# Reading a minibinder interface on a bacterial DNA methyltransferase

The surface our binder covers is mostly loops, with a short stretch of strand and a few helical residues. It belongs to a bacterial adenine-specific, site-specific DNA methyltransferase, and it mixes hydrophobic patches with lysines and arginines. Our 63-residue minibinder lays two helices across it.

The target: MSVFVRQNGNICPFNTADSWVILSDIERSIKEKIERIGTPLKDWDIQINYGIKTGFNEAFIIDGAKRKELIEQDPKSDEIIRPILRGRDIKRYGYDFADLWLINTHNGIKEKGIKPINIKDYPAIKKHLDGYWKEIEKRADQGITPYNLRNCAYMEDFFKQKIVWKAVGRNLAFSLLEEGSFITAPASFITSNQNLYLLGFLCSSFAKYYILNNSDTTGAGDVMLNIQSLSSIPIPIPDKNEQITKLVQQIIDDKSKVESTIKLESKINEIVNDLYGFTKEEIAFIDSQ

The starting binder: MTQEEEHKYFDEFFKLRFKFIKKYGVSDEEVIDFLDDLMNDFDGDPEDLEEELAEFFEKRLES

Predicted structure:
């Protein structure tokens, strides 16, 4: 396999300090198929966003015991307390909920007529936050009052079903997260009408290969999955006969029962490889990476 | 902030954090998780976090 630098379709000698990408013939064939057959996620009808940042988590991210206490003091507290995951809580086709809850004293969305939370409407939460007044008052990451979270233009998207992932990790992990559950930045999420189909692709051997070859990595092999990196991934638009959605639903169901999903995931990989038209040699190369 | 401005704001934190992970060759998953928490909990702009990150990693090298 030859090492070379491409310029205008010709092989040119360049020193490595110029940061040119050098691809073997098989790697070039794989990349060409992916980019011709897939549509970059940025061109899909989807939204990709970062999780919530509070500026002072001790006050705004509470455990289940504190949540229960606040709801007992005032049942209205339940209206704005939402479950939240950290990046570390996100697993492949699942997550480990750590009994953490966001006090979503959001700052509203002006262009949508959504008013900021008025803390006076939530006396138990106000009393809780008053115990942190010294810290939250100074917070740069606040809304119209120190009780309010910073502005979030996409706050409503947390109330949709979403695909979530950890921003940096050695083991790429994507999962489905239900409506009304939140995540902390830098964990990120996709909202779409094609969540199960996309989840299957993102968890596939293809996605691992593409991400590792087209994203920044650490010296230890950890991958940076920022929004820009993820939005460039070319995925084929589903037709009405696609089978990945059903397989993904079965995987999620089997994971909830702590059953093996290896055969279902292997079937998804076969379908993905067929969609890009990979040869047996190309599949072996992808799987060896 | 618009959605685009929010993305740029978070991207700067992400880049700063990743810069230190690469510079110090971090591979410990617990350290990476701690950096996620630190970035998320930090109040202010990315450039204000840089000194805190430098102190954290220098102390880690000494231990």
């Amino acid at each position: 396999m030859s090492v070379f630098v491409r310029q205008n379709g010709n092989i040119c000698p360049f020193n490595t300090a110029d940061s040119w990408v050098i691809l073997s013939d098989i790697e070039r064939s794989i990349k060409e198929k992916i980019e011709r057959i897939g549509t970059p996620l940025k061109d899909w009808d989807i939204q990709i966003n970062y999780g919530i940042k509070t500026g002072f988590n001790e006050a705004f991210i509470i455990d289940g015991a504190k949540r229960k206490e606040l709801i007992e003091q005032d049942p209205k507290s339940d209206e704005i307390i939402r479950p939240i995951l950290r990046g570390r809580d996100i697993k492949r086709y699942g997550y480990d909920f750590a009994d953490l809850w966001l006090i979503n004293t959001h700052n509203g969305i002006k262009e949508k007529g959504i008013k900021p939370i008025n803390i006076k409407d939530y006396p138990a939460i106000k009393k809780h936050l008053d115990g942190y007044w010294k810290e939250i008052e100074k917070r740069a990451d606040q809304g119209i009052t120190p009780y309010n979270l910073r502005n979030c233009a996409y706050m409503e998207d947390f109330f949709k079903q979403k695909i979530v992932w950890k921003a940096v990790g050695r083991n790429l992990a994507f999962s489905l997260l239900e409506e009304g559950s939140f995540i902390t930045a830098p964990a990120s999420f996709i909202t779409s009408n094609q969540n199960l189909y996309l989840l299957g692709f993102l968890c596939s051997s293809f996605a691992k290969y593409y991400i590792l070859n087209n994203s920044d990595t650490t010296g230890a092999g950890d991958v940076m999955l920022n929004i820009q990196s993820l939005s460039s991934i070319p995925i084929p638009i589903p037709d009405k006969n696609e089978q990945i959605t059903k397989l993904v639903q079965q995987i999620i169901d089997d994971k909830s029962k702590v059953e093996s999903t290896i055969k279902l995931e292997s079937k998804i990989n076969e379908i993905v490889n067929d969609l890009y038209g990979f040869t047996k040699e190309e599949i072996a190369f992808i799987d060896s990476q | 902030m618009t959605q685009e401005e929010e993305h740029k704001y978070f991207d700067e934190f992400f880049k700063l954090r990743f810069k230190f992970i690469k510079k110090y060759g971090v591979s410990d998953e617990e350290v990476i998780d701690f950096l996620d928490d630190l970035m998320n909990d930090f109040d202010g702009d990315p450039e204000d976090l840089e000194e805190e990150l430098a102190e954290f990693f220098e102390k880690r090298l000494e231990s």

Every structure here is computed, and every verdict on binding comes from a prediction about the interface, with nothing measured. We compare each design with the reference, meaning the best binder so far. Mutations are always in the binder, and the partners they contact are in the target.

## 1. F18V and F34E

Together, F18V and F34E are predicted to strengthen binding. In the binder's first helix, Phe18 lies against the target's Val168, Asp216, Thr217, Thr218 and Met224, while the smaller valine keeps only Met224. Position 34, in the second helix, just grazes Arg88 either way. Glutamate may suit that positive neighbor, but the contacts don't explain the gain. We carry both mutations forward.

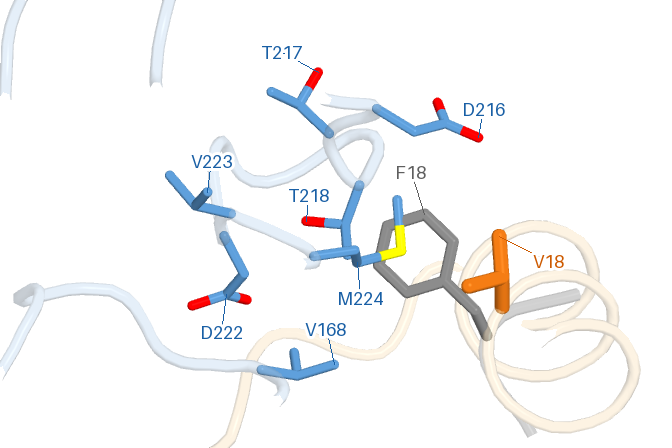
F18V near the target's Val168, Thr218 and Met224, with the old side chain gray, the new one orange and target residues blue. These views use one predicted model apiece and draw its polar contacts as dashes; only those that persist from model to model count as bonds in the text.

## 2. Y9A and R17M

The pair Y9A and R17M is neutral for predicted binding. In the first helix, alanine gives up Tyr9's hydrogen bond and packing with the target's Lys53. Methionine keeps Arg17's contact with Val168 but loses Pro186. New packing elsewhere may compensate, and the reference stands.

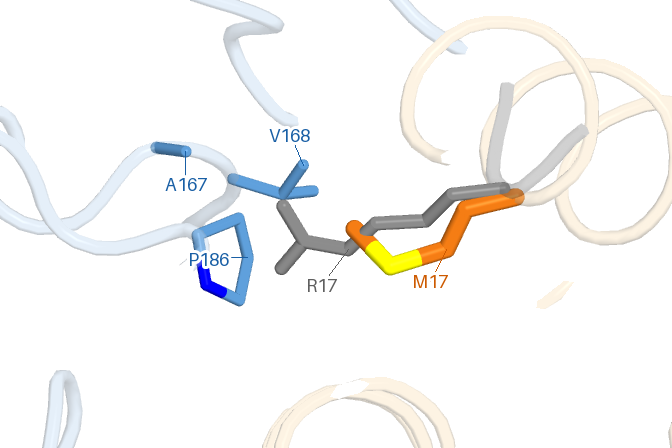
R17M beside the target's Ala167, Val168 and Pro186.

## 3. D11N and D36A

The D11N, D36A variant is predicted to perform worse than the reference. Binder Asp11 hydrogen-bonds to the target's Tyr50, whereas uncharged asparagine finds no steady partner. In the second helix, Asp36 rests on Pro186, but alanine meets Val168, and the binder adopts a different pose. Either mutation could be responsible.

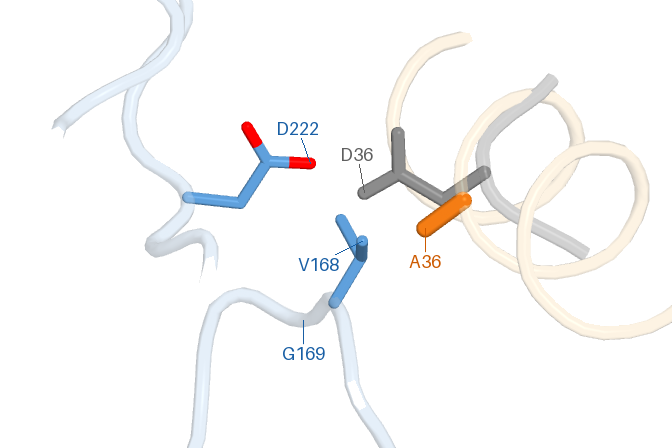
D36A near the target's Val168, Gly169 and Asp222, with the old binder laid onto the new pose.

## 4. D36F and N40S

With D36F and N40S, predicted affinity drops sharply. Binder Asp36 trades Pro186 for phenylalanine contacts with the target's Val168, Gly169, Arg170 and Asp222, in a different pose. Asn40 hydrogen-bonds to Asn57 and the backbones of Ile52 and Ala185. Serine loses those bonds, plausibly because it is too short.

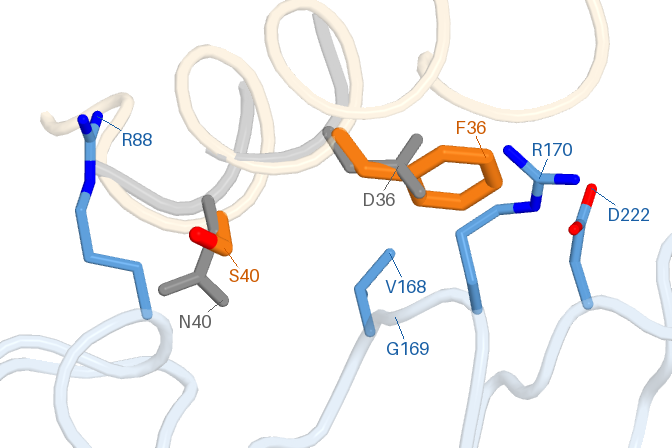
N40S and D36F with the target's Arg88, Val168, Arg170 and Asp222, the old binder overlaid on the new pose.

## 5. H7Q and I21L

H7Q with I21L weakens modelled binding. Binder His7 hydrogen-bonds to the target's Asn49 and Ile48 backbone and packs against Ile227, while glutamine only brushes the surface. Farther along the helix, leucine loses Ile21's packing on Thr218. Both replacements look mild, so shape may matter as much as polarity here.

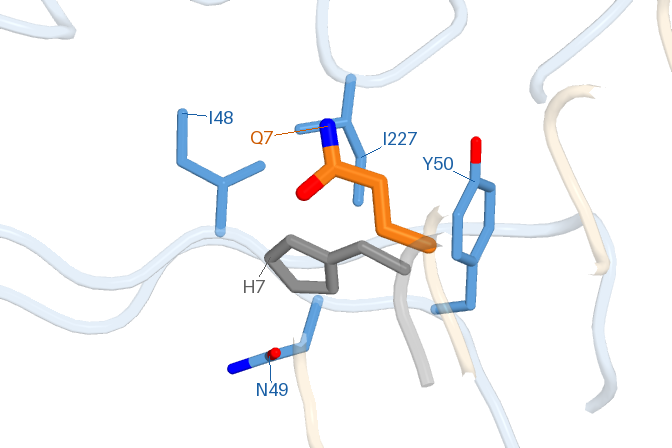
H7Q beside the target's Ile48, Asn49, Tyr50 and Ile227.

## 6. Q3Y and K22Y

Q3Y plus K22Y is strongly unfavorable for predicted binding. At one end of the first helix, Gln3 loses its hydrogen bonds to the target's Gln47 and Asn49. At the other, Lys22 loses its salt bridge to Asp216. Neither tyrosine settles against the target, and the pose shifts, suggesting that bulky rings replace these polar links poorly.

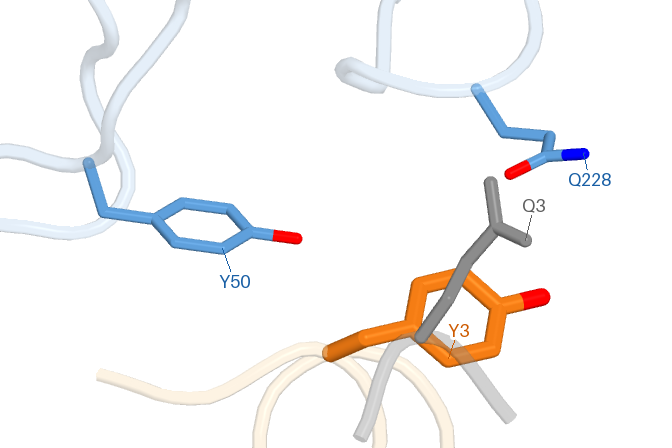
Q3Y near the target's Tyr50 and Gln228, with the old binder placed on the new pose.

## 7. K22R and D37E

The K22R, D37E variant performs on par with the reference in the prediction. Binder Arg22 exchanges lysine's salt bridge to Asp216 for a hydrogen bond to the Thr217 backbone. Glu37 preserves aspartate's salt bridge to the target's Arg88. Both charges are conserved, which may explain the tolerance. We keep the reference.

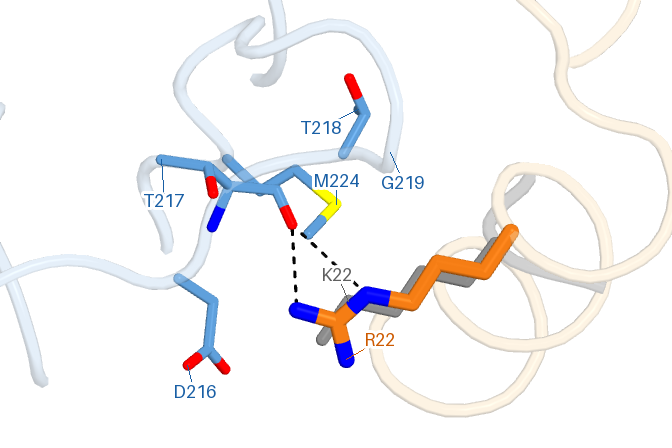
K22R beside the target's Asp216, Thr217 and Thr218.

## 8. S27A and D43R

With S27A and D43R, expected affinity holds about steady. Both sit in binder loops. Position 27 bonds to the target's Arg170 through its own backbone, which alanine can also do. Asp43 bonds to the Ala140 and Asp141 backbones, close to Asp141's like charge. Arginine keeps a backbone bond to Ala140 and gains a salt bridge to Glu135, but approaches positive Lys138. The trade appears even, and the reference stays.

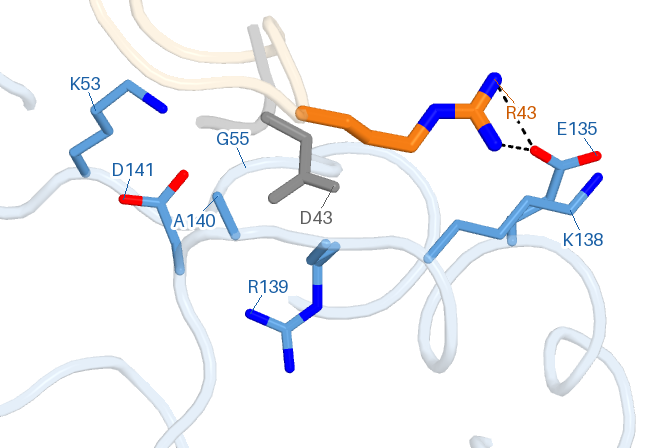
D43R among the target's Glu135, Lys138, Arg139, Ala140 and Asp141.

## 9. D41L and F42L

D41L and F42L together are computed to weaken binding. Ending the second helix, leucine still touches the target's Asn57 but cannot make Asp41's hydrogen bond to its backbone. Binder position 42 keeps its backbone bond to Lys53. The missing polar bond is a plausible cost, though losing the phenylalanine ring could also matter.

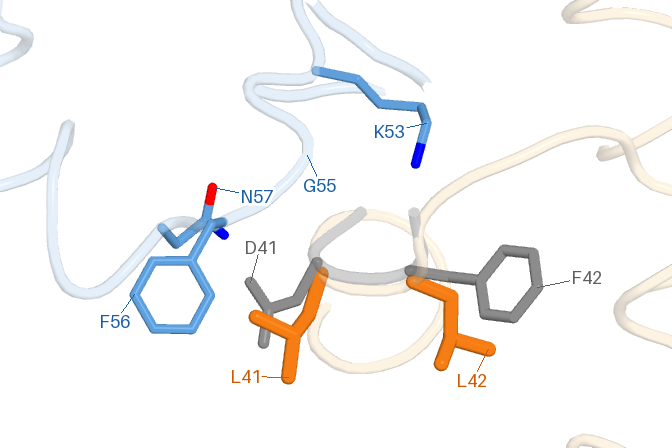
D41L and F42L beside the target's Lys53, Gly55, Phe56 and Asn57.

## 10. E29K and E34D

E29K with E34D is neutral for modelled binding. Binder Glu29 forms a salt bridge with the target's Lys166, whereas lysine faces like charges at Lys91 and Lys166. Meanwhile, Asp34 turns a glancing contact with Arg88 into a salt bridge. One change may offset the other, and the reference is unchanged.

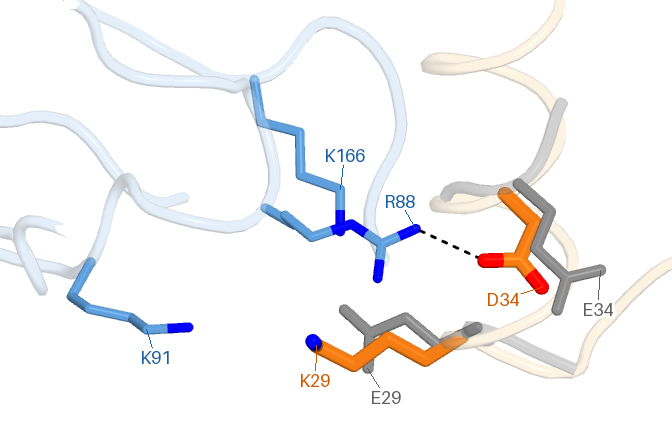
E29K and E34D near the target's Arg88, Lys91 and Lys166.

## 11. F14W and S27E

The F14W, S27E variant is predicted to outperform the reference. Binder Phe14 packs against the target's Ala167, Met224, Leu225 and Asn226, and tryptophan's larger ring adds Val168. Glu27 keeps the backbone bond to Arg170 and adds packing on Ala220. Binder Glu6 also gains contacts with Cys152 and Ala153. Fuller packing may explain the gain, though we cannot divide the credit. This becomes the reference.

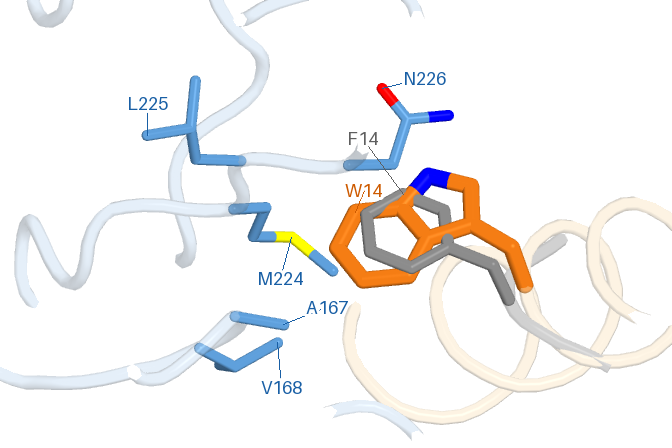
F14W against the target's Ala167, Val168, Met224, Leu225 and Asn226.

## 12. F10L and W14L

With F10L and W14L, predicted affinity falls. Binder Leu10 retains phenylalanine's partners, the target's Tyr50, Lys53 and Ala185. Leu14 picks up Pro186 but loses Val168 and Leu225, and binder Glu6 slips off Cys152 and Ala153. The smaller side chain at 14 looks the likelier cause.

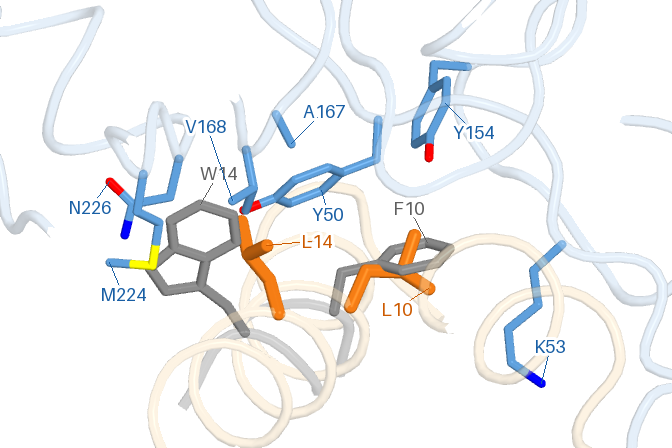
W14L and F10L with the target's Tyr50, Lys53, Ala167, Val168 and Met224.

## 13. F10L and R17M

F10L paired with R17M leaves predicted binding essentially unchanged. Binder Leu10 holds the target's Tyr50 and Lys53 but loses Ala185, while position 17 moves from Pro186 to Val168. Leucine thus seems acceptable at 10, which points toward W14L in the previous design. We keep the reference.

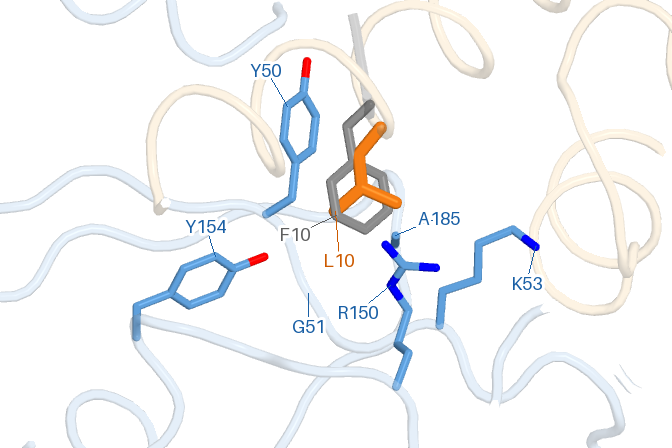
F10L beside the target's Tyr50, Lys53 and Ala185.

## 14. D36A and D43S

D36A with D43S is very unfavorable for computed binding. Binder position 36 again swaps Pro186 for Val168 as the pose shifts. Serine abandons Asp43's bonds to the target's Ala140 and Asp141 backbones, bonding to Gly55 and Asn57 instead. Arginine is tolerated at 43, so suspicion leans toward D36A, although serine's lost contacts may contribute.

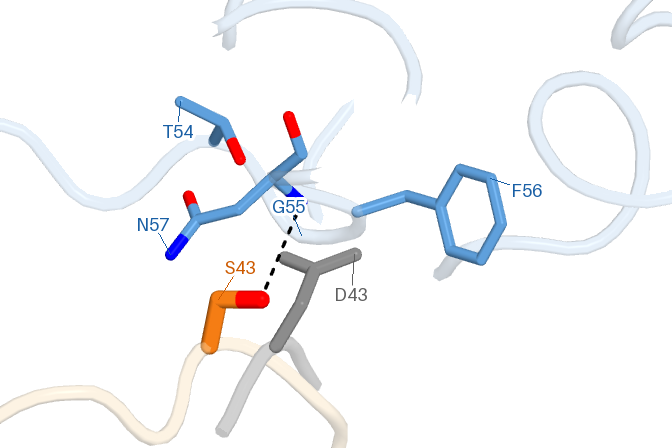
D43S near the target's Gly55, Phe56 and Asn57, with the old binder laid onto the new pose.

## 15. E6I and D36A

The E6I, D36A variant performs far worse than the reference in the prediction. Isoleucine cannot make binder Glu6's salt bridge to the target's Arg150 or its hydrogen bond to the Ala153 backbone, and it packs on Tyr50 instead. Ala36 once more meets Val168 in a shifted pose. That recurrence suggests Asp36 helps seat the binder, though it never changes alone.

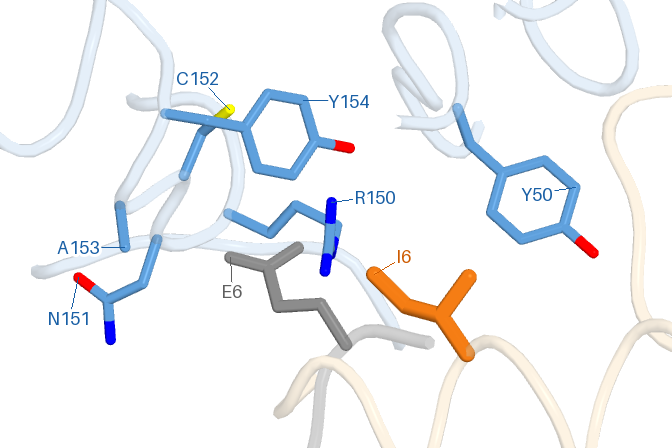
E6I near the target's Tyr50, Arg150, Ala153 and Tyr154.

## 16. W14L and R60W

With W14L and R60W, modelled affinity worsens. Binder Leu14 gains the target's Tyr50 and Pro186 but loses Val168, Met224 and Leu225. Position 60, in the third helix, has no lasting target contact before or after. This strengthens the inference that position 14 benefits from a large ring.

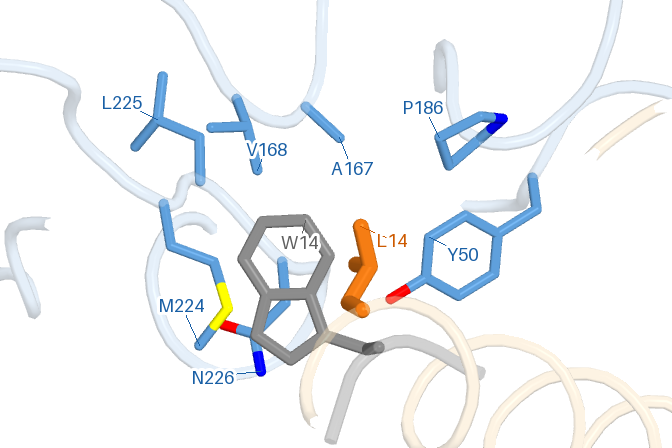
W14L among the target's Tyr50, Val168, Pro186, Met224 and Leu225.

## 17. D11P and E27M

D11P and E27M together are predicted to weaken binding greatly. Proline loses binder Asp11's hydrogen bond to the target's Tyr50 and, lacking a backbone amide hydrogen, may distort the first helix. Met27 still touches Ala220 but loses the backbone bond to Arg170. Proline is the natural suspect, although the two effects are not separated.

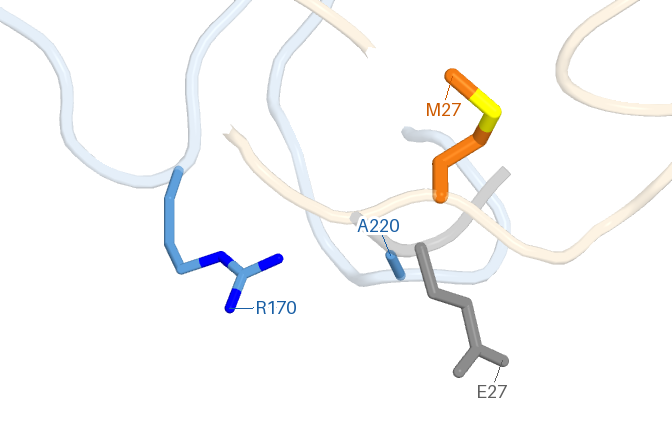
E27M beside the target's Arg170 and Ala220.

## What this target wants

The best binder is design 11, which carries F14W, F18V, S27E and F34E. Its modelled interface is confident, and its predicted binding is far better than the starting binder's.

Its sequence: MTQEEEHKYFDEFWKLRVKFIKKYGVEDEEVIDELDDLMNDFDGDPEDLEEELAEFFEKRLES

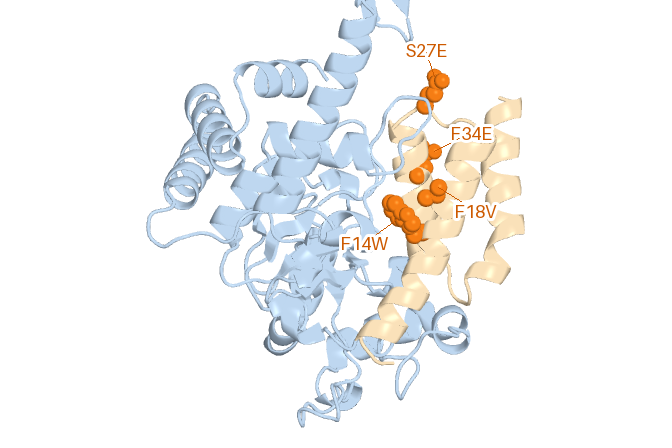
The final complex, with the target pale blue, the binder pale orange and side chains that differ from the start as orange spheres.

Since mutations come in pairs, advice about single positions is inference. On the first helix, the predictions favor a large aromatic at 14, ideally tryptophan, against the target's patch around Val168 and Met224. Phenylalanine or leucine serves at 10, and valine suffices at 18. Around this core they favor the binder's polar Gln3, Glu6, His7 and Asp11, facing the target's Gln47 to Tyr50 strand and Arg150, with a positive residue at 22.

On the second helix, they favor keeping Asp36 against the target's Pro186, and Asn40 and Asp41 for hydrogen bonds around Asn57. Acidic side chains at binder positions 33, 34 and 37 complement the target's Arg88 and Lys166. Positions 9, 17, 29 and 43 appear more forgiving, and position 27 works mainly through its backbone.

The predictions argue against shrinking position 14 to leucine, putting proline in the first helix, trading polar anchors for hydrophobic or aromatic side chains, and replacing Asp36, whose every substitution here comes with a displaced binder.